User: The target is a phage tail protein from Paenibacillaceae: MGDDTLSIRHWLYKVTGIPTESLAIPKDFERPMWFAEEPIRLPEPCRPDAYREKVTLNIILLAKDAVQLKSVVRAVRQDLADRGWVLPLFNEERQQVGYLRECRPTFGKPDGLDQTMELKCMVYIPYTPIEYDPLLEFYSRYDPVLRKGGTIE
The starting design is a 91-residue minibinder: HRPLTLRERIERYRRRLEEAPPEELEQERNELDFAIWEAREEPEPGSPGARAAEAFYRDPELDALPPTSEAFRERMRELADALLRGLAADE

This is the structural model for those sequences.
């Protein structure tokens, strides 16, 4: 199973050199820092053998100065464009198991040195294999969803 | 038990890279990327080790090579060796 949060935190550090916190902003935090909220994940059917998950991650850059803020925003946009709006999706064992696709950053109006970013991505997830059942095979021939969901073996 | 430094982890990685089968080379890159990330606070900003780590992350030649190729292994070797030299220079 892919870990979208791990993959995005690693990417942000790789692009910007700025670490990410996810639970709470520490009272004595040091700038710069990314702070990321828990992602919103919305599953959506798209293929007979897979579904897609719309992942929305709300992130705040806590920049040290205005020059850094603008430089980081530019770097994030440029890196995603250079990658064709796709990021590798890694699991907890650091193996690439897929992709975060159609990654779209939207930057809000900054509040002082705090720059919000909404990152929306798509993850395509295969269905869990179905254990063989002779009756289920019969029903799959007459159920358009199961026929489109692939061969039941 | 003291945790391994980034340099010590890269030394172990460097030996493993030579024995990795071609289909595992992309995973070796991922593991090196993550090792640098996990130990990101060890090198001082701007140090030779930190600069070598950044150069590895952003190497355009590695991104352009087929990850199962011997050219990819050779480039990984060059970058890992440069990283070890930078980390050794840090002290």
């Amino acid at each position: 199973m892919g870990d979208d949060t791990l993959s995005i935190r690693h990417w942000l550090y790789k692009v910007t050199g700025i670490p990410t916190e996810s639970l709470a902003i520490p009272k004595d935090f040091e700038r710069p820092m990314w702070f990321a909220e828990e992602p919103i994940r919305l599953p959506e059917p798209c293929r007979p053998d897979a579904y897609r998950e719309k992942v929305t991650l709300n992130i705040i850059l806590l920049a040290k100065d205005a020059v850094q803020l603008k430089s980081v925003v530019r770097a994030v946009r440029q890196d995603l464009a250079d990658r064709g709006w796709v990021l590798p999706l890694f699991n907890e064992e650091r193996q690439q198991v897929g992709y975060l696709r159609e990654c779209r950053p939207t930057f809000g109006k900054p509040d002082g040195l705090d720059q919000t970013m909404e990152l929306k991505c798509m993850v395509y997830i295969p269905y869990t294999p179905i254990e063989y059942d002779p009756l289920l095979e019969f029903y799959s021939r007459y159920d358009p969803v199961l026929r489109k969901g692939g061969t039941i073996e | 038990h003291r945790p391994l430094t980034l340099r010590e982890r890269i030394e172990r990685y460097r030996r493993r890279l030579e024995e990795a089968p071609p289909e595992e080379l992309e995973q070796e890159r991922n593991e090196l990327d993550f090792a640098i990330w996990e130990a990101r606070e060890e090198p001082e900003p701007g140090s030779p080790g930190a600069r070598a780590a950044e150069a590895f992350y952003r190497d355009p030649e590695l991104d352009a090579l087929p990850p199962t190729s011997e050219a990819f292994r050779e480039r990984m070797r060059e970058l890992a060796d440069a990283l070890l030299r930078g980390l050794a220079a840090d002290e």
Where do they meet?

Expert: All structures and outcomes here are computed predictions, with nothing measured in a lab. The binder's second helix lies against a target helix bearing Leu6, Arg9, His10, Tyr13 and Lys14, and reaches the target's strand residue Phe90 and loop residues Arg94 and Gln95. Binder Phe34 and Trp37 sit in the middle, and the third helix adds contacts near target Lys14.

User: What does E38W/Y57Q do?

Expert: Computed binding goes down. At the start, binder Glu38 in the second helix forms a salt bridge with target Arg94, and binder Tyr57 in the third rests against target Tyr13 and Lys14. This design has no reliable placement on the target, so its contacts are unknown.

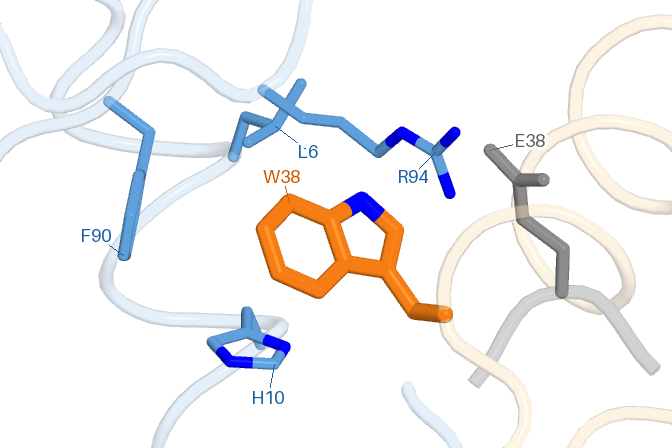
E38W near target Leu6, His10, Phe90 and Arg94, with the old side chain gray, the new one orange and target residues blue. Each close-up shows one of several predicted models, with close polar atoms joined by dashes; the discussion ignores those that don't recur across predictions.

User: And D33M/R40M, also from the start?

Expert: It lowers computed binding. The edits remove the charge that pairs binder Asp33 with target Lys14 and replace loop residue Arg40, which lies against target Tyr13. Either loss could matter, but the new arrangement is too uncertain to tell.

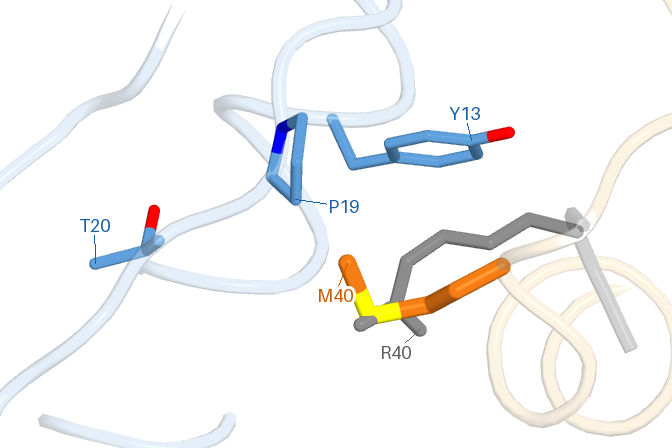
R40M overlaid on the earlier pose, near target Tyr13, Pro19 and Thr20.

User: What about E38L/Y57Q?

Expert: Computed binding goes up sharply, and this becomes the working design. Leu38 gives up the salt bridge and only grazes target Arg94. Gln57 still lies against target Tyr13 and Lys14 and adds a backbone hydrogen bond to the latter. Binder Glu31 gains a hydrogen bond to target Gln95, and binder Arg40 reaches target Pro19. Since E38W/Y57Q differs only at position 38, leucine is favored over tryptophan there, perhaps because it is smaller.

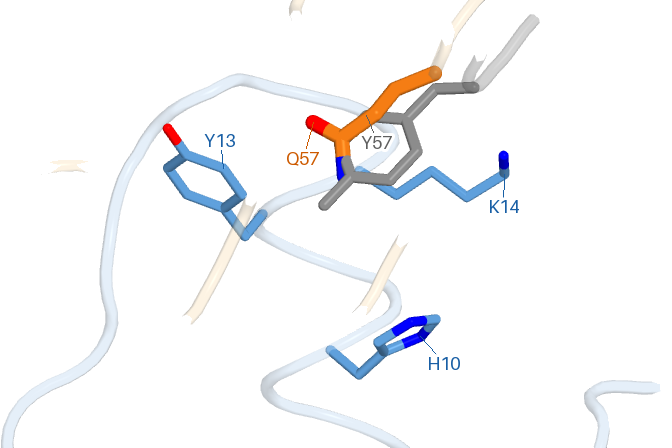
Y57Q beside target His10, Tyr13 and Lys14.

User: How does R9F/Q57Y fare on that design?

Expert: Computed binding drops steeply. Binder Arg9, in the first helix, sits near the like charge of target Arg94, so removing it might seem helpful. Yet with Phe9 and the restored Tyr57, no dependable complex emerges to explain the result.

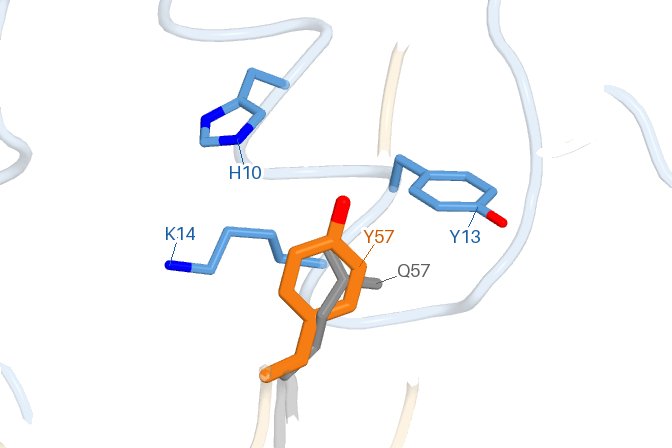
Q57Y beside target His10, Tyr13 and Lys14.

User: What happens with L38E/Q57D?

Expert: There is a large fall in computed binding. The binder sits differently, with Glu38 against target His10 and Tyr13 instead of Arg94, while Asp57 keeps no stable contact. Adding acids evidently does not guarantee a better fit to a positively charged site.

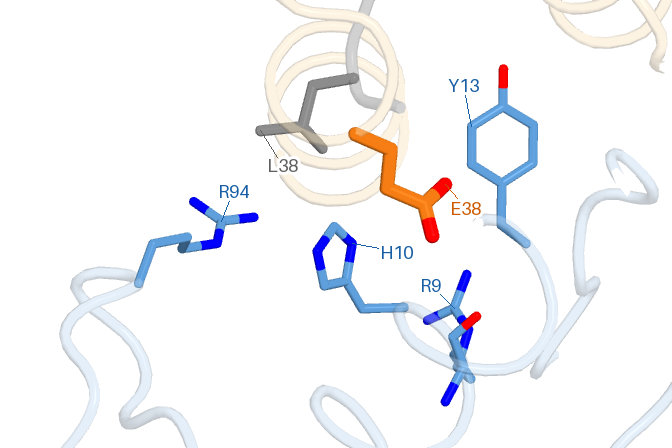
L38E with target Arg9, His10, Tyr13 and Arg94.

User: And R9F/E28I?

Expert: Computed binding goes far down. Phe9 rests against target Arg94, and binder position 28 has no consistent contact before or after. Binder Gln27 loses its hold on the target loop from Arg94 to Gln96, while binder Asn30 and Glu31 gain contacts nearby. That exchange does not clearly explain the drop.

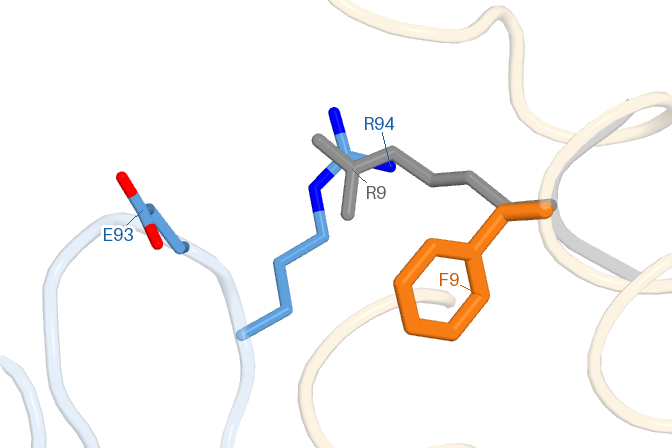
R9F near target Glu93 and Arg94, with the old binder overlaid on the new pose.

User: What does R9F/Y13Q give?

Expert: It sends computed binding down sharply. Binder Tyr13, also in the first helix, has no steady partner on the target, and the edited binder cannot be placed with confidence, so the cause is unclear. The working design still carries only E38L/Y57Q.

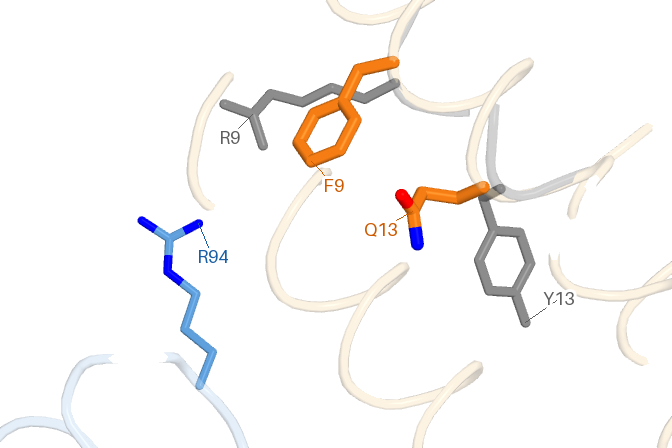
R9F/Y13Q overlaid on the earlier pose, near target Arg94.

User: How about L32I/Q57Y?

Expert: Computed binding goes up, and both edits enter the working design. Tyr57 keeps the glutamine's contacts with target Tyr13 and Lys14, and also lies against target His10 and hydrogen-bonds to it, as a ring tipped with a hydroxyl can. Binder Asn30 gains contact with target Pro88, while binder Gln27 loses its hydrogen bonds to the target loop. Neither leucine nor isoleucine at position 32 steadily touches the target, but the edit could adjust the second helix, so the credit cannot be divided.

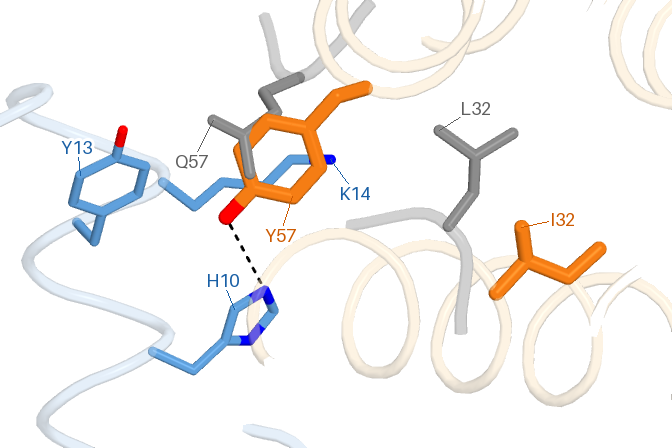
L32I/Q57Y with target His10, Tyr13 and Lys14.

User: What does E31Q/L38I change?

Expert: Computed binding stays about level, so neither edit is kept. Gln31 retains Glu31's hydrogen bond to the backbone of target Gln96 and adds one to that of Arg94. Ile38 contacts target Arg94 as Leu38 does. Both positions seem to tolerate close relatives, at least together.

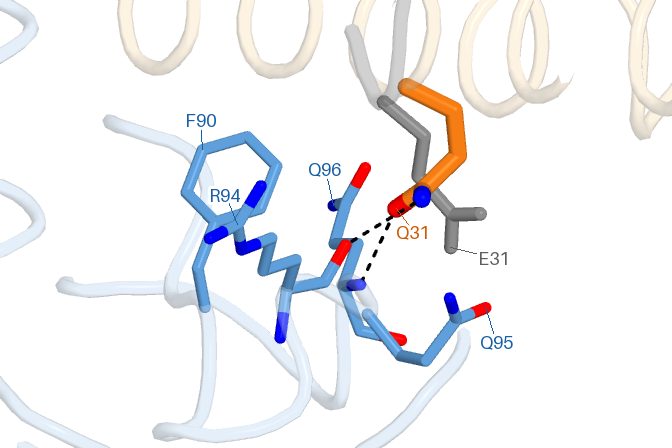
E31Q among target Phe90, Arg94, Gln95 and Gln96.

User: And N30D/E31F?

Expert: Computed binding falls a long way. In the working design, Asn30 lies against target Pro88 and Phe90, and both it and Glu31 hydrogen-bond to target Gln96. The edited complex is too uncertain to read, but a charge beside those nonpolar residues may be costly, and a phenylalanine side chain cannot replace the hydrogen bond.

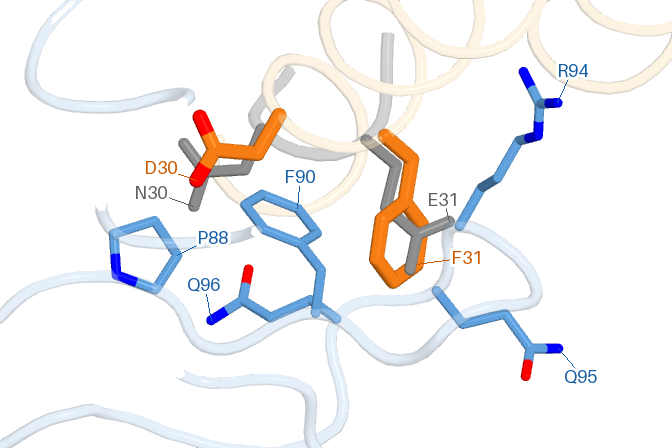
N30D/E31F overlaid on the earlier pose, near target Pro88, Phe90, Gln95 and Gln96.

User: What does R9F/Y13Q do on the current working design?

Expert: It raises computed binding, and both edits are carried forward. Phe9 lies against target Arg94 without arginine's like charge, possibly allowing a cation–π interaction. Gln13 gives up the tyrosine's faint contact with that residue. Binder Leu4 gains a backbone hydrogen bond to target Arg94, and binder Leu38 reaches target Leu6. The same pair lowers computed binding without L32I/Q57Y, so its benefit depends on the rest of the binder, and charge relief cannot be the whole explanation.

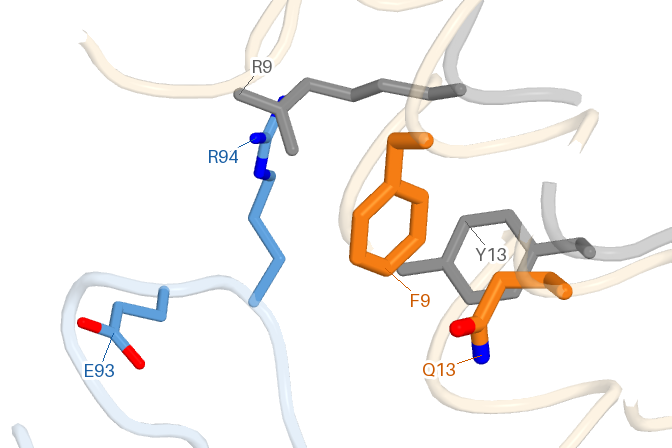
R9F/Y13Q near target Glu93 and Arg94.

User: What about F9Y/R58N?

Expert: Computed binding goes down heavily. The binder shifts, and Tyr9 lies against target Tyr13 and Pro19 instead of Arg94. Binder Arg58 hydrogen-bonds to the backbone of target Tyr13 and Lys14, whereas Asn58 holds no lasting contact. Asparagine may be too short, though either edit could cause the shift.

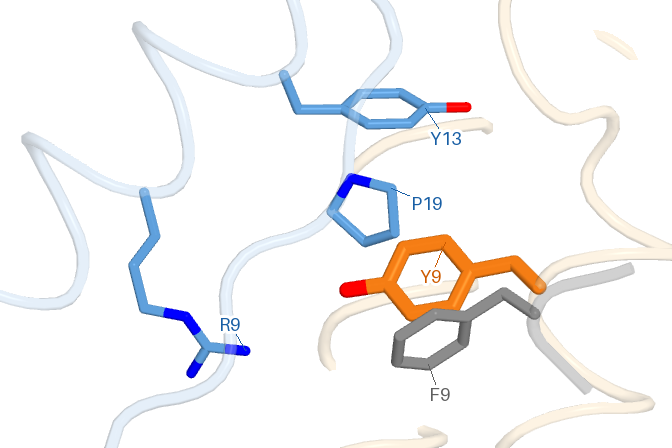
F9Y near target Arg9, Tyr13 and Pro19, with the old binder overlaid on the new pose.

User: How does F34T/W37D fare?

Expert: Computed binding plunges. Binder Phe34 contacts target Leu6, His10, Phe90 and Arg94, while binder Trp37 covers target Leu6, Arg9, His10 and Tyr13. No trustworthy placement remains, probably because small polar side chains cannot fill the space left by two central aromatics.

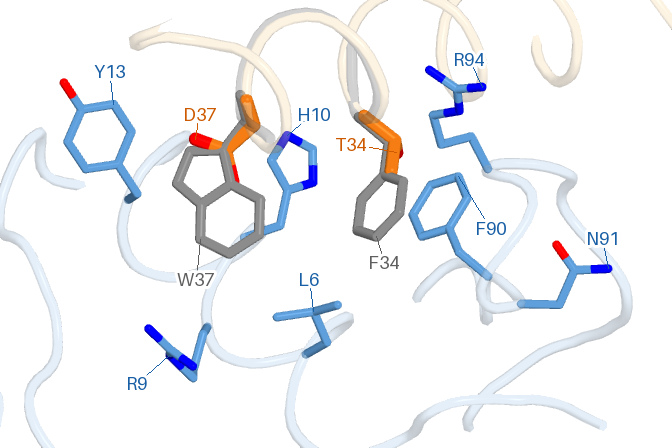
F34T/W37D overlaid on the earlier pose, with target Leu6, Arg9, His10, Tyr13, Phe90 and Arg94.

User: And P3K/F9P?

Expert: This takes computed binding far down. Binder Pro3, in the opening loop, brushes target Arg94, and Phe9 rests on it. Neither replacement keeps that contact, and binder Leu4 loses its hydrogen bond too. Proline lacks a backbone NH and may also distort the first helix.

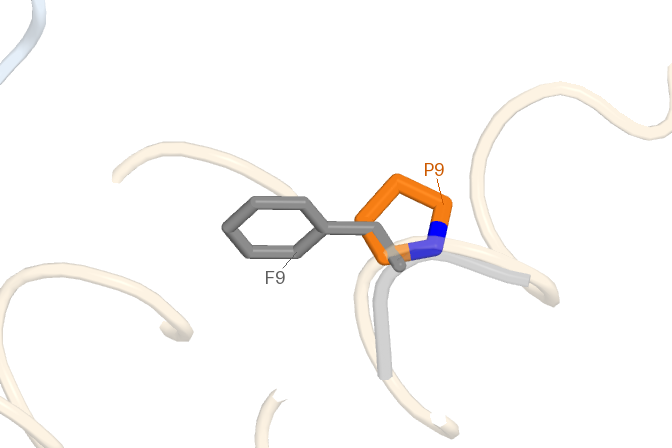
F9P with the old binder overlaid on the new pose and no target residue close enough to draw.

User: What happens with N30Y/E31F?

Expert: Computed binding declines greatly. Bulky rings replace the two binder side chains that hydrogen-bond to target Gln96. Crowding or lost hydrogen bonds could be responsible, but there is no reliable structure to confirm either.

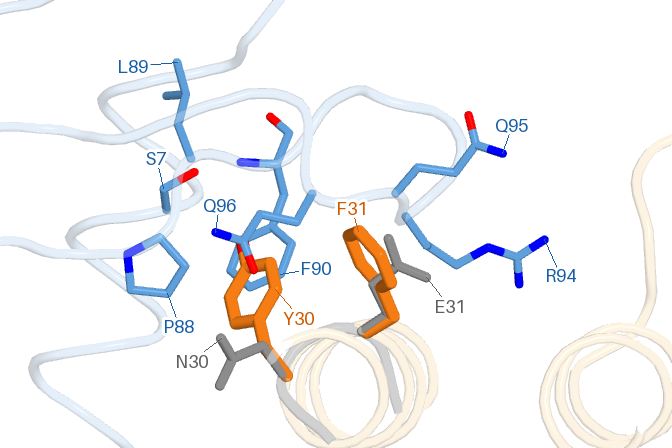
N30Y/E31F overlaid on the earlier pose, near target Pro88, Phe90, Arg94, Gln95 and Gln96.

User: What about Q27N/D33S?

Expert: Computed binding goes down by a wide margin. Binder Gln27 rests against target Gln96, but the shorter Asn27 only skims it and target Tyr99. Ser33 trades the salt bridge to target Lys14 for faint contact with it and His10. Both designs that replace Asp33 do worse, suggesting its charge matters, though each carries a second edit.

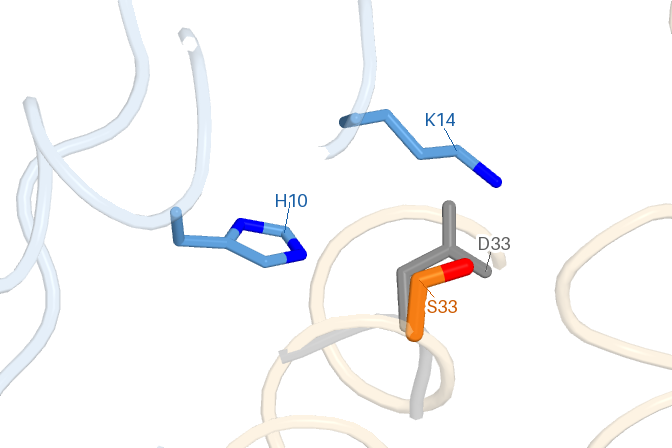
D33S beside target His10 and Lys14.

User: And F34Y/A35Q?

Expert: Computed binding is essentially unchanged, and the working design stays as it is. Tyr34 meets the same target residues as Phe34, which suggests either ring can serve. Gln35 keeps alanine's contact with target Arg94 and adds a hydrogen bond, while binder Arg40 loses contact with target Tyr13.

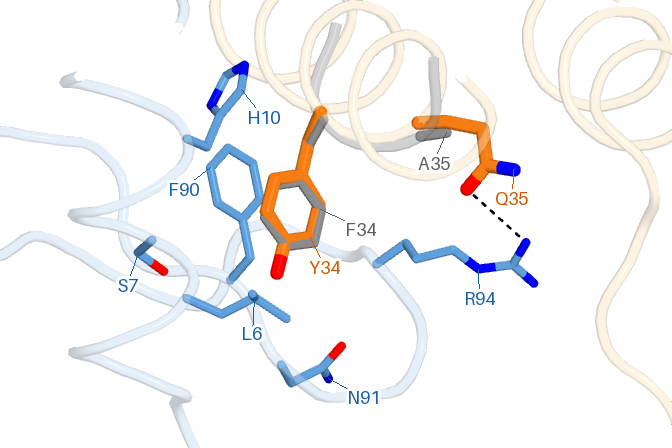
F34Y/A35Q with target Leu6, His10, Phe90 and Arg94.

User: Which design is best overall?

Expert: The one carrying R9F/Y13Q/L32I/E38L, with position 57 back at its starting tyrosine. Its computed binding is far above the start's, and its interface is predicted with confidence.
Its sequence is: HRPLTLREFIERQRRRLEEAPPEELEQERNEIDFAIWLAREEPEPGSPGARAAEAFYRDPELDALPPTSEAFRERMRELADALLRGLAADE

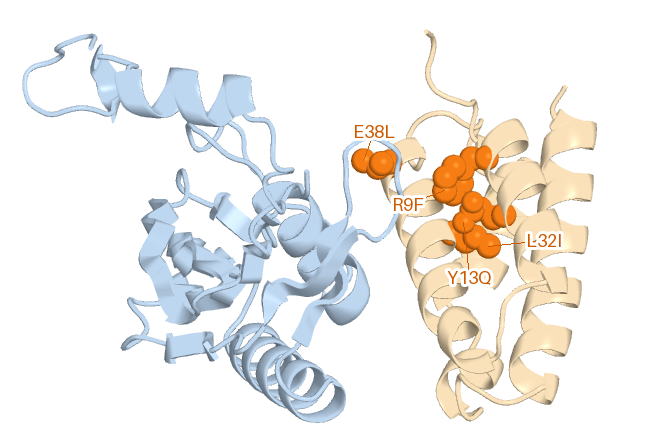
The whole final complex, with the target pale blue, the binder pale orange and side chains that differ from the start as orange spheres.

User: What does this target want from a binder?

Expert: The predictions favor aromatics at binder positions 34 and 37, spanning target Leu6, His10, Tyr13 and Phe90, with leucine or isoleucine beside them at 38. Along the target helix, they favor binder Asp33 paired with target Lys14, binder Tyr57 reaching target His10, and binder Arg58 bonding to the target's backbone. Near target Gln96, they favor polar binder residues: Gln27, Asn30, and glutamate or glutamine at 31. Binder Phe9 against target Arg94 is favored only in combination, here with Gln13, Ile32 and Tyr57.

They disfavor small polar residues at 34 and 37, rings at 30 and 31, tryptophan at 38, acids at both 38 and 57, and proline at 9. Because the edits come in pairs, these preferences are firmer for combinations than for single residues.